Engineer: The target is a nonstructural protein from unclassified Microviridae: MAIQQIYALRDIKVDAFNKPVLLQNRAVLERALIDAIHDEGNTISIHPEDFQAFHLGEYDESTGKITAKPAEHLFNLSDLGE

The starting antibody Fv, with heavy (HC) and light (LC) chains each numbered sequentially, is: VH: EVQLVESGGGLVQPGGSLRLSCAASGFTISNKIMHWVRQSPGKGLEWVARINTASSYARYADSVKGRFTISADTSKNTAYLQMNSLRAEDTAIYYCSRMVRINGEYRSYWGQGTLVTVSS VL: DIQMTQSPILLSASVGDRVTITCRASQDITDILAWYQQRTNGSPRLLIYSASNLASGVPSRFSGSRSGTDFTLTISSLQPEDEADYYCQQYLRLPLTFGAGTKVEIK

Modelled complex:
Amino acid sequence: MAIQQIYALRDIKVDAFNKPVLLQNRAVLERALIDAIHDEGNTISIHPEDFQAFHLGEYDESTGKITAKPAEHLFNLSDLGE
Amino acid sequence: EVQLVESGGGLVQPGGSLRLSCAASGFTISNKIMHWVRQSPGKGLEWVARINTASSYARYADSVKGRFTISADTSKNTAYLQMNSLRAEDTAIYYCSRMVRINGEYRSYWGQGTLVTVSS
Amino acid sequence: DIQMTQSPILLSASVGDRVTITCRASQDITDILAWYQQRTNGSPRLLIYSASNLASGVPSRFSGSRSGTDFTLTISSLQPEDEADYYCQQYLRLPLTFGAGTKVEIK
Repeated sequence: MAIQQIYALRDIKVDAFNKPVLLQNRAVLERALIDAIHDEGNTISIHPEDFQAFHLGEYDESTGKITAKPAEHLFNLSDLGE
Repeated sequence: EVQLVESGGGLVQPGGSLRLSCAASGFTISNKIMHWVRQSPGKGLEWVARINTASSYARYADSVKGRFTISADTSKNTAYLQMNSLRAEDTAIYYCSRMVRINGEYRSYWGQGTLVTVSS
Repeated sequence: DIQMTQSPILLSASVGDRVTITCRASQDITDILAWYQQRTNGSPRLLIYSASNLASGVPSRFSGSRSGTDFTLTISSLQPEDEADYYCQQYLRLPLTFGAGTKVEIK
């Protein structure tokens, strides 16, 4: 609750990161991405091989402090299940 | 009504080849993820291959990599599994399947399966 | 690869009994687990997704739960039409992996 994790997808075709999201942990991120891959018609479900998931740091909700770190590769979306 | 219908199974000798088809109806396979899954008494249910039909990007189980090729022909609304260098352990019922989330609910579609027997 | 260890292999029960089937994942898969039913000569049918969500058209006597890497499918009151094989499957990572299955028989 007090600490949120900062994640972003990197689009390898554009060589850029999408907007970061704040989530409680990696499990929440994985759930969201699995659901997105199974939804018809969105960019992630059409081209999951173009996206990589990264951890960028933390956000402390009690202080407003962002603690950034070098982008850490977590997994490729092409490695997620159906 | 969504349907998947597999065909092309049969008896083949070790080292032989066979091509399976998965004909889809009730939806278009364009821009879809499609799977092949097989079922045998010795290994139960085993994932075989996945294709993203938008890009033709494919992934394979280690046990079949280099021998099997998954593909799709969107003009025929059909996915395929080309099986080469067949082995006795490839004997199984082969299903094509698709899992999709519609209005927040998951649905899973499987064909009836097609039997492949690899025996001399 | 993520291994799914399912038990029991065979379960014999009477109509009306409460039936419990368990599945353990070798790694944390969160709740990204499905349960399938397969009747004799049939194809797999999705019963439960996301560990506990009942699929459309599945009777409410079926339920799923999770405790860590342990997952449970429960049939609250076994019916004759529930005689089938049951499989768990993780779908978090490729390769997709299945439990070895549980055969449920009516005594």

Analyst: All structures and outcomes here are computed predictions, with nothing measured in a lab.

Engineer: Does HC Tyr106→Trp + LC Leu92→Trp tend to improve or spoil binding?

Analyst: It is predicted to spoil it badly. HC Tyr106 originally hydrogen-bonds to target Asp35, and LC Leu92 rests against target Glu30. The variant cannot be placed reliably, so contacts cannot explain the loss.

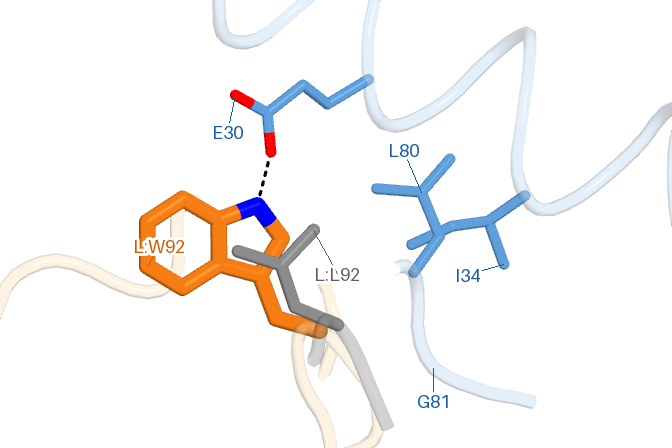
LC Leu92→Trp, old side chain gray and new orange, with target Glu30, Ile34 and Gly81 in blue. Only one of the repeated predictions is pictured each time, with dashes for its possible hydrogen bonds; the discussion ignores those that don't recur across predictions.

Engineer: Does HC Tyr57→Lys + HC Arg101→His + LC Leu92→Ile make the binder stickier?

Analyst: No, less sticky in the prediction, with no dependable binding geometry. Losing HC Arg101's salt bridges to target Asp35 and Asp39 may contribute, since histidine is mostly uncharged.

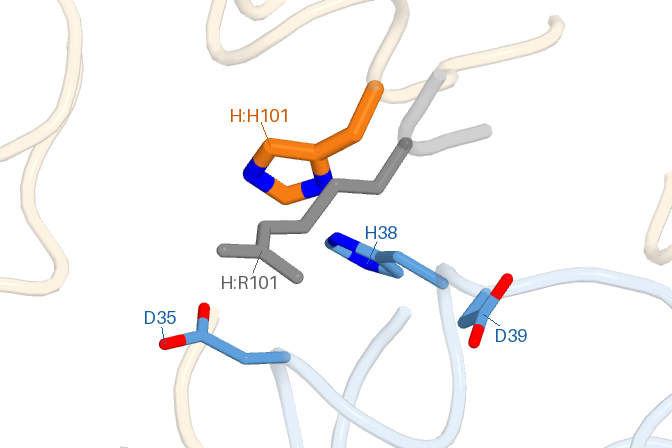
HC Arg101→His beside target Asp35, His38 and Asp39.

Engineer: Would LC Thr30→Pro make a stronger or weaker candidate?

Analyst: Stronger, as modelled, and it becomes the working design. Both residues touch target Ala27, while HC His35 gains a hydrogen bond to target Glu82's backbone. Proline may help by stiffening CDR-L1.

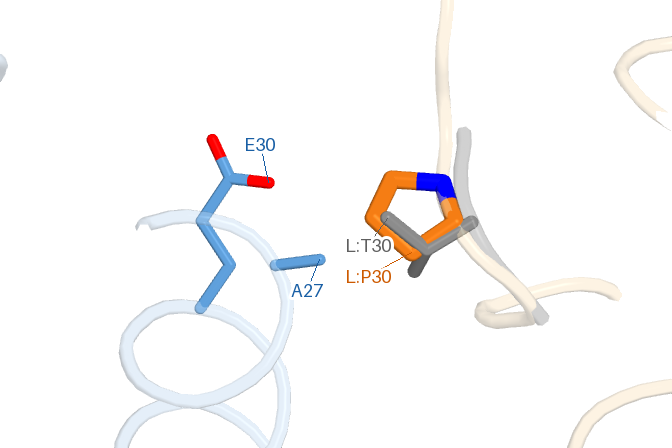
LC Thr30→Pro beside target Ala27 and Glu30.

Engineer: Does HC Met99→His + LC Ile32→Leu + LC Tyr91→Lys give better affinity than the working design?

Analyst: No, poorer predicted affinity. HC Met99 and LC Tyr91 lie against target His38 and Ile34 respectively, whereas their replacements only graze the surface. LC position 32 trades target Glu30 for Arg31. Looser packing is a plausible cause.

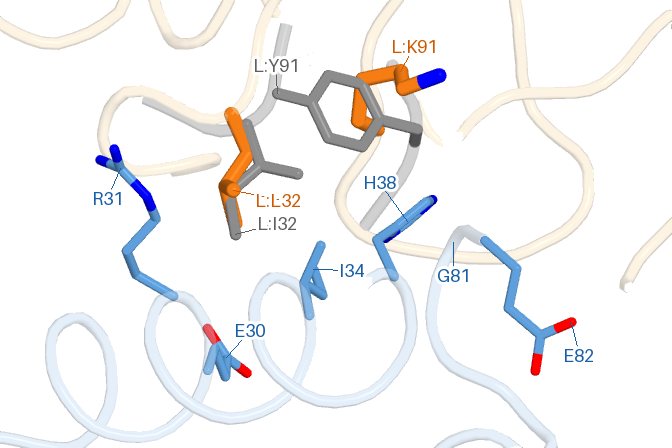
LC Ile32→Leu + LC Tyr91→Lys near target Arg31, Ile34 and Glu82.

Engineer: Does HC Ile33→Tyr + LC Ser52→Thr + LC Tyr91→Lys improve or spoil binding?

Analyst: It improves predicted binding, and all three edits carry forward. HC position 33 leaves target Glu82 for Ile37 and Pro48, nonpolar partners suited to a ring. LC position 91 leaves target Ile34 to form a salt bridge with Glu82. LC position 52 makes no lasting contact either way. The exchange of partners looks complementary, though no edit is isolated.

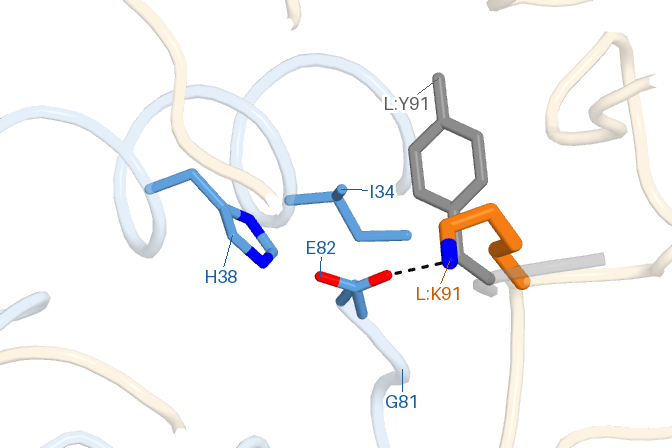
LC Tyr91→Lys near target Ile34, His38 and Glu82.

Engineer: Does LC Leu92→Phe make it stickier?

Analyst: No, it is expected to be less sticky. Phenylalanine keeps leucine's contact with target Glu30 and backbone hydrogen bond to Gly81, but HC His35 and HC Met99 lose their packing against target Glu82. The larger ring may shift the fit.

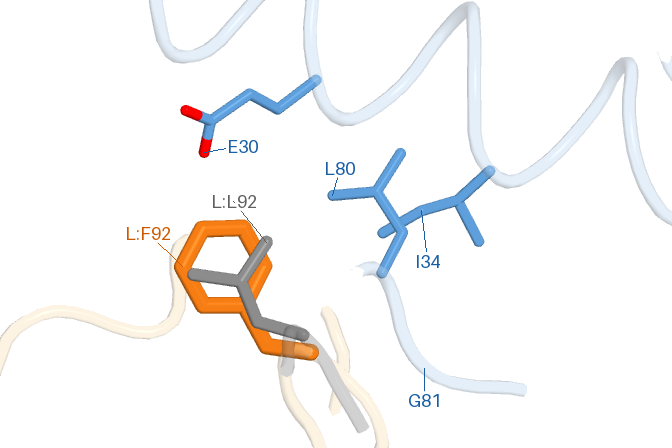
LC Leu92→Phe beside target Glu30, Ile34 and Gly81.

Engineer: Is the HC Tyr57→Ile variant stronger or weaker?

Analyst: Weaker, by prediction. This CDR-H2 tyrosine spans target Glu49 and Ser78, while isoleucine reaches only Glu49. A flat ring probably covers the patch better.

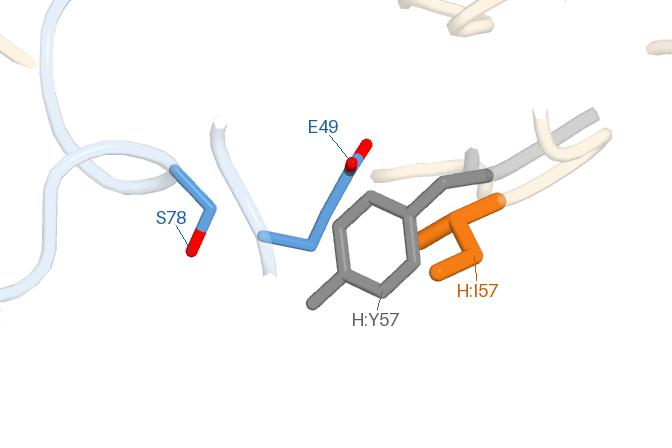
HC Tyr57→Ile beside target Glu49 and Ser78.

Engineer: Does LC Leu92→Ile give better affinity?

Analyst: No, about equal computed affinity, so leucine stays. Similar in size, isoleucine preserves the contacts with target Glu30 and Gly81. LC Lys91 loses its salt bridge to target Glu82, suggesting that bridge is not essential.

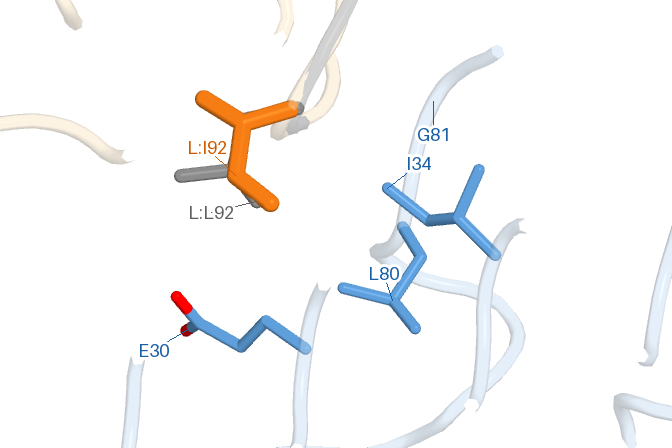
LC Leu92→Ile beside target Glu30, Ile34 and Gly81.

Engineer: Does HC Tyr57→Phe improve or spoil binding?

Analyst: Neither, as modelled, so tyrosine stays. Phenylalanine covers the same target residues, Glu49 and Ser78, implying that the ring matters more than the hydroxyl.

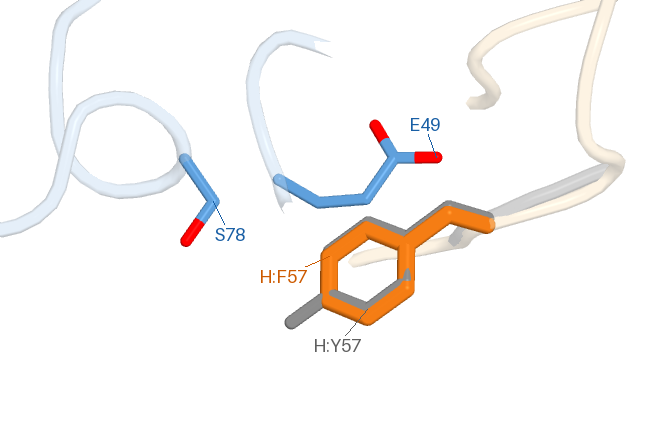
HC Tyr57→Phe beside target Glu49 and Ser78.

Engineer: Is it stickier with HC Ser55→Gln + LC Ser50→Gly + LC Leu92→Phe?

Analyst: No, it is predicted to be far less sticky. HC position 55 switches its hydrogen bond from target Glu49 to His47, and LC Gly50 lacks the hydroxyl that held target Arg31. These changes probably compound the cost of phenylalanine alone.

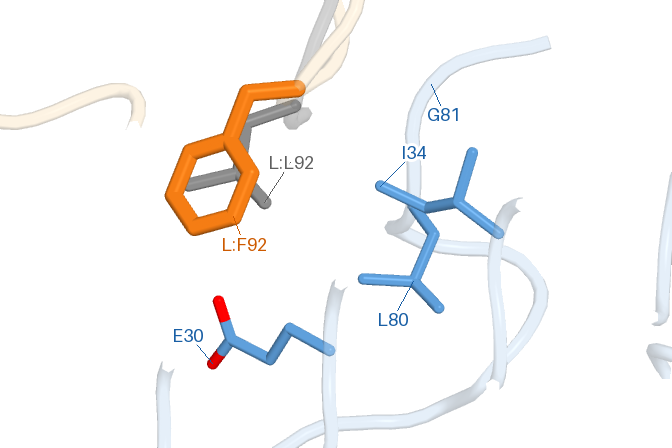
LC Leu92→Phe near target Glu30, Ile34 and Gly81.

Engineer: Would HC Asn31→Asp make a stronger or weaker candidate?

Analyst: Neither; it computes as equivalent and is not kept. Asparagine only brushes target Gly41, Ser45 and Ile46. Aspartate sits near the like-charged target Glu40, apparently tolerated at this loosely engaged position.

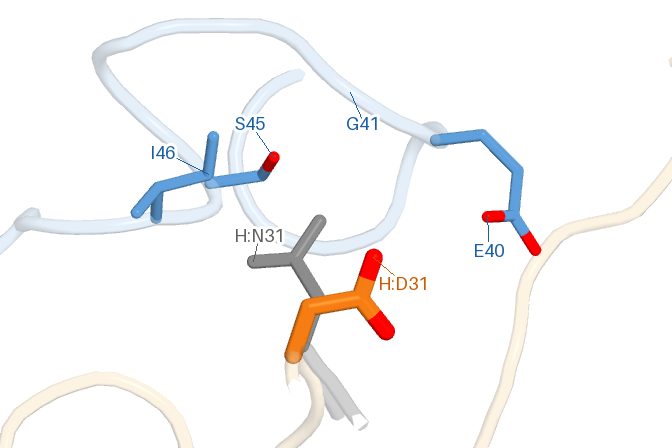
HC Asn31→Asp near target Glu40, Gly41, Ser45 and Ile46.

Engineer: Does LC Pro30→Thr + LC Lys91→Tyr give better affinity?

Analyst: No, poorer modelled affinity. Threonine still touches target Ala27, while tyrosine gives up the salt bridge with target Glu82 to lie against Ile34 and His38. This supports keeping proline and lysine, without separating their contributions.

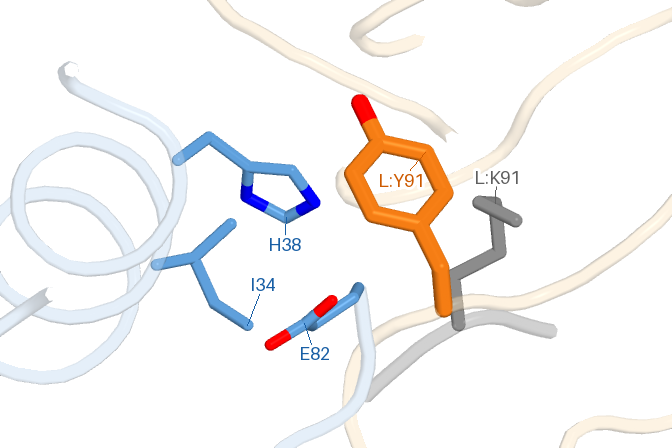
LC Lys91→Tyr beside target Ile34, His38 and Glu82.

Engineer: Does HC Arg59→Thr + HC Tyr106→Gly + LC Leu96→Glu improve or spoil binding?

Analyst: It is expected to spoil it. Threonine loses arginine's salt bridge to target Asp79, and glycine loses tyrosine's contacts with target Asp35 and His38. LC position 96, previously marginal, gains a hydrogen bond to target Glu82's backbone, apparently too little compensation.

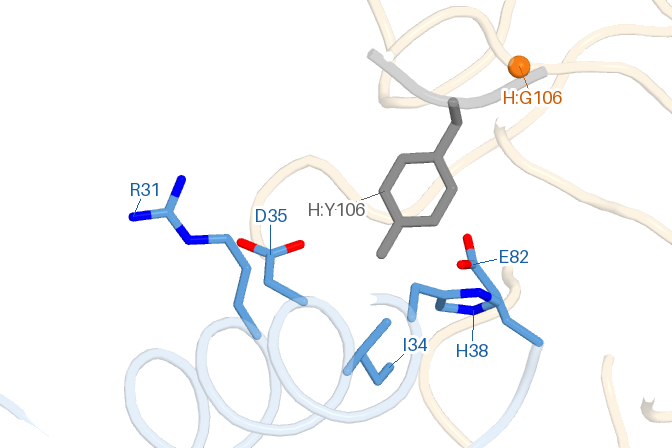
HC Tyr106→Gly near target Ile34, Asp35 and His38.

Engineer: Does HC Tyr33→Gln + HC Arg50→Asp + HC Ser55→Ile make it stickier?

Analyst: No, far less sticky by prediction, and its placement is uncertain. The edits remove the ring against target Ile37 and Pro48, arginine's hydrogen bonds to the target backbone around Leu80, and serine's bond to target Glu49. Aspartate may also repel this acidic surface.

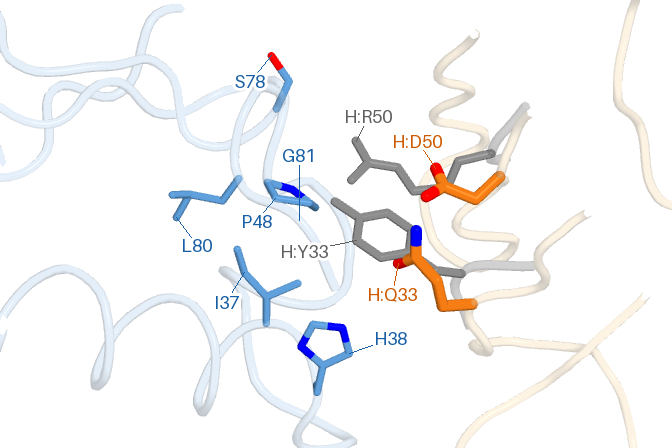
HC Tyr33→Gln + HC Arg50→Asp, overlaid on the working design's pose, near target Ile37, Pro48, Ser78 and Leu80.

Engineer: Is LC Leu92→Arg + LC Arg93→Glu + LC Leu94→Ser a stronger or weaker candidate?

Analyst: Much weaker, as computed. LC Arg92 takes over LC Arg93's salt bridge to target Glu30, but sits near the positive target Arg26. LC Glu93 hardly engages, and LC position 94 loses its backbone hydrogen bond to target Asp79. CDR-L3 probably sits less snugly.

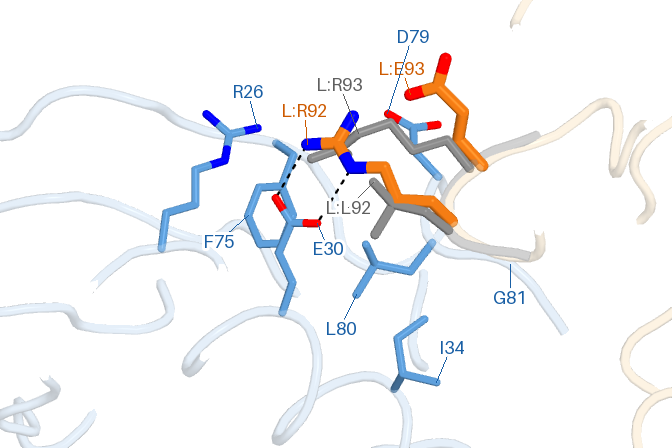
LC Leu92→Arg + LC Arg93→Glu near target Arg26, Glu30 and Asp79.

Engineer: Does HC Met99→His + HC Tyr106→Trp give better affinity?

Analyst: Yes, far better predicted affinity, and both edits are kept. Histidine retains methionine's packing against target Glu82 and adds a hydrogen bond. Tryptophan gives up tyrosine's bond to target Asp35 but spreads across Ile34, His38 and Glu82, plausibly burying more surface. Each edit appeared earlier in a losing variant, so the surrounding residues seem to matter, and neither earns sole credit.

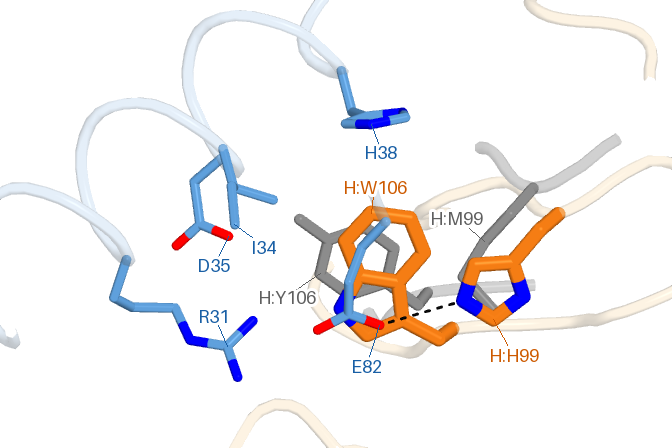
HC Met99→His + HC Tyr106→Trp beside target Ile34, Asp35, His38 and Glu82.

Engineer: Which design is best overall?

Analyst: That one, predicted to bind far better than the start. It carries HC Ile33→Tyr + HC Met99→His + HC Tyr106→Trp + LC Thr30→Pro + LC Ser52→Thr + LC Tyr91→Lys: VH: EVQLVESGGGLVQPGGSLRLSCAASGFTISNKYMHWVRQSPGKGLEWVARINTASSYARYADSVKGRFTISADTSKNTAYLQMNSLRAEDTAIYYCSRHVRINGEWRSYWGQGTLVTVSS VL: DIQMTQSPILLSASVGDRVTITCRASQDIPDILAWYQQRTNGSPRLLIYSATNLASGVPSRFSGSRSGTDFTLTISSLQPEDEADYYCQQKLRLPLTFGAGTKVEIK

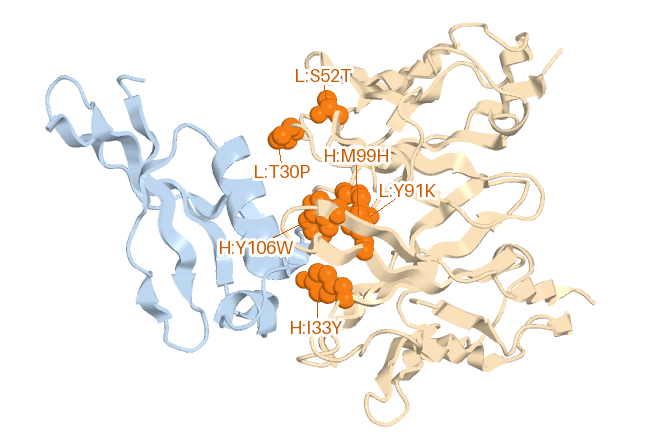
The final complex, target pale blue and binder pale orange, with side chains changed from the start as orange spheres.

Engineer: What does this target want from a binder?

Analyst: The predictions favor aromatic rings, HC Tyr33 and HC Trp106, over the target helix bearing Ile34, Ile37 and His38, with the polar HC His99 and LC Lys91 around target Glu82. They also favor proline at LC 30, tyrosine or phenylalanine at HC 57, and leucine or isoleucine at LC 92.

The best design retains arginines at HC 59, HC 101 and LC 93 against target acids, plus hydrogen bonds from HC Arg50, HC Ser55 and LC Ser50, although these positions change only in combined edits. The predictions argue against bulky aromatics at LC 92, removing the ring at HC 57, and combinations that strip those polar contacts or turn interface arginines into acids.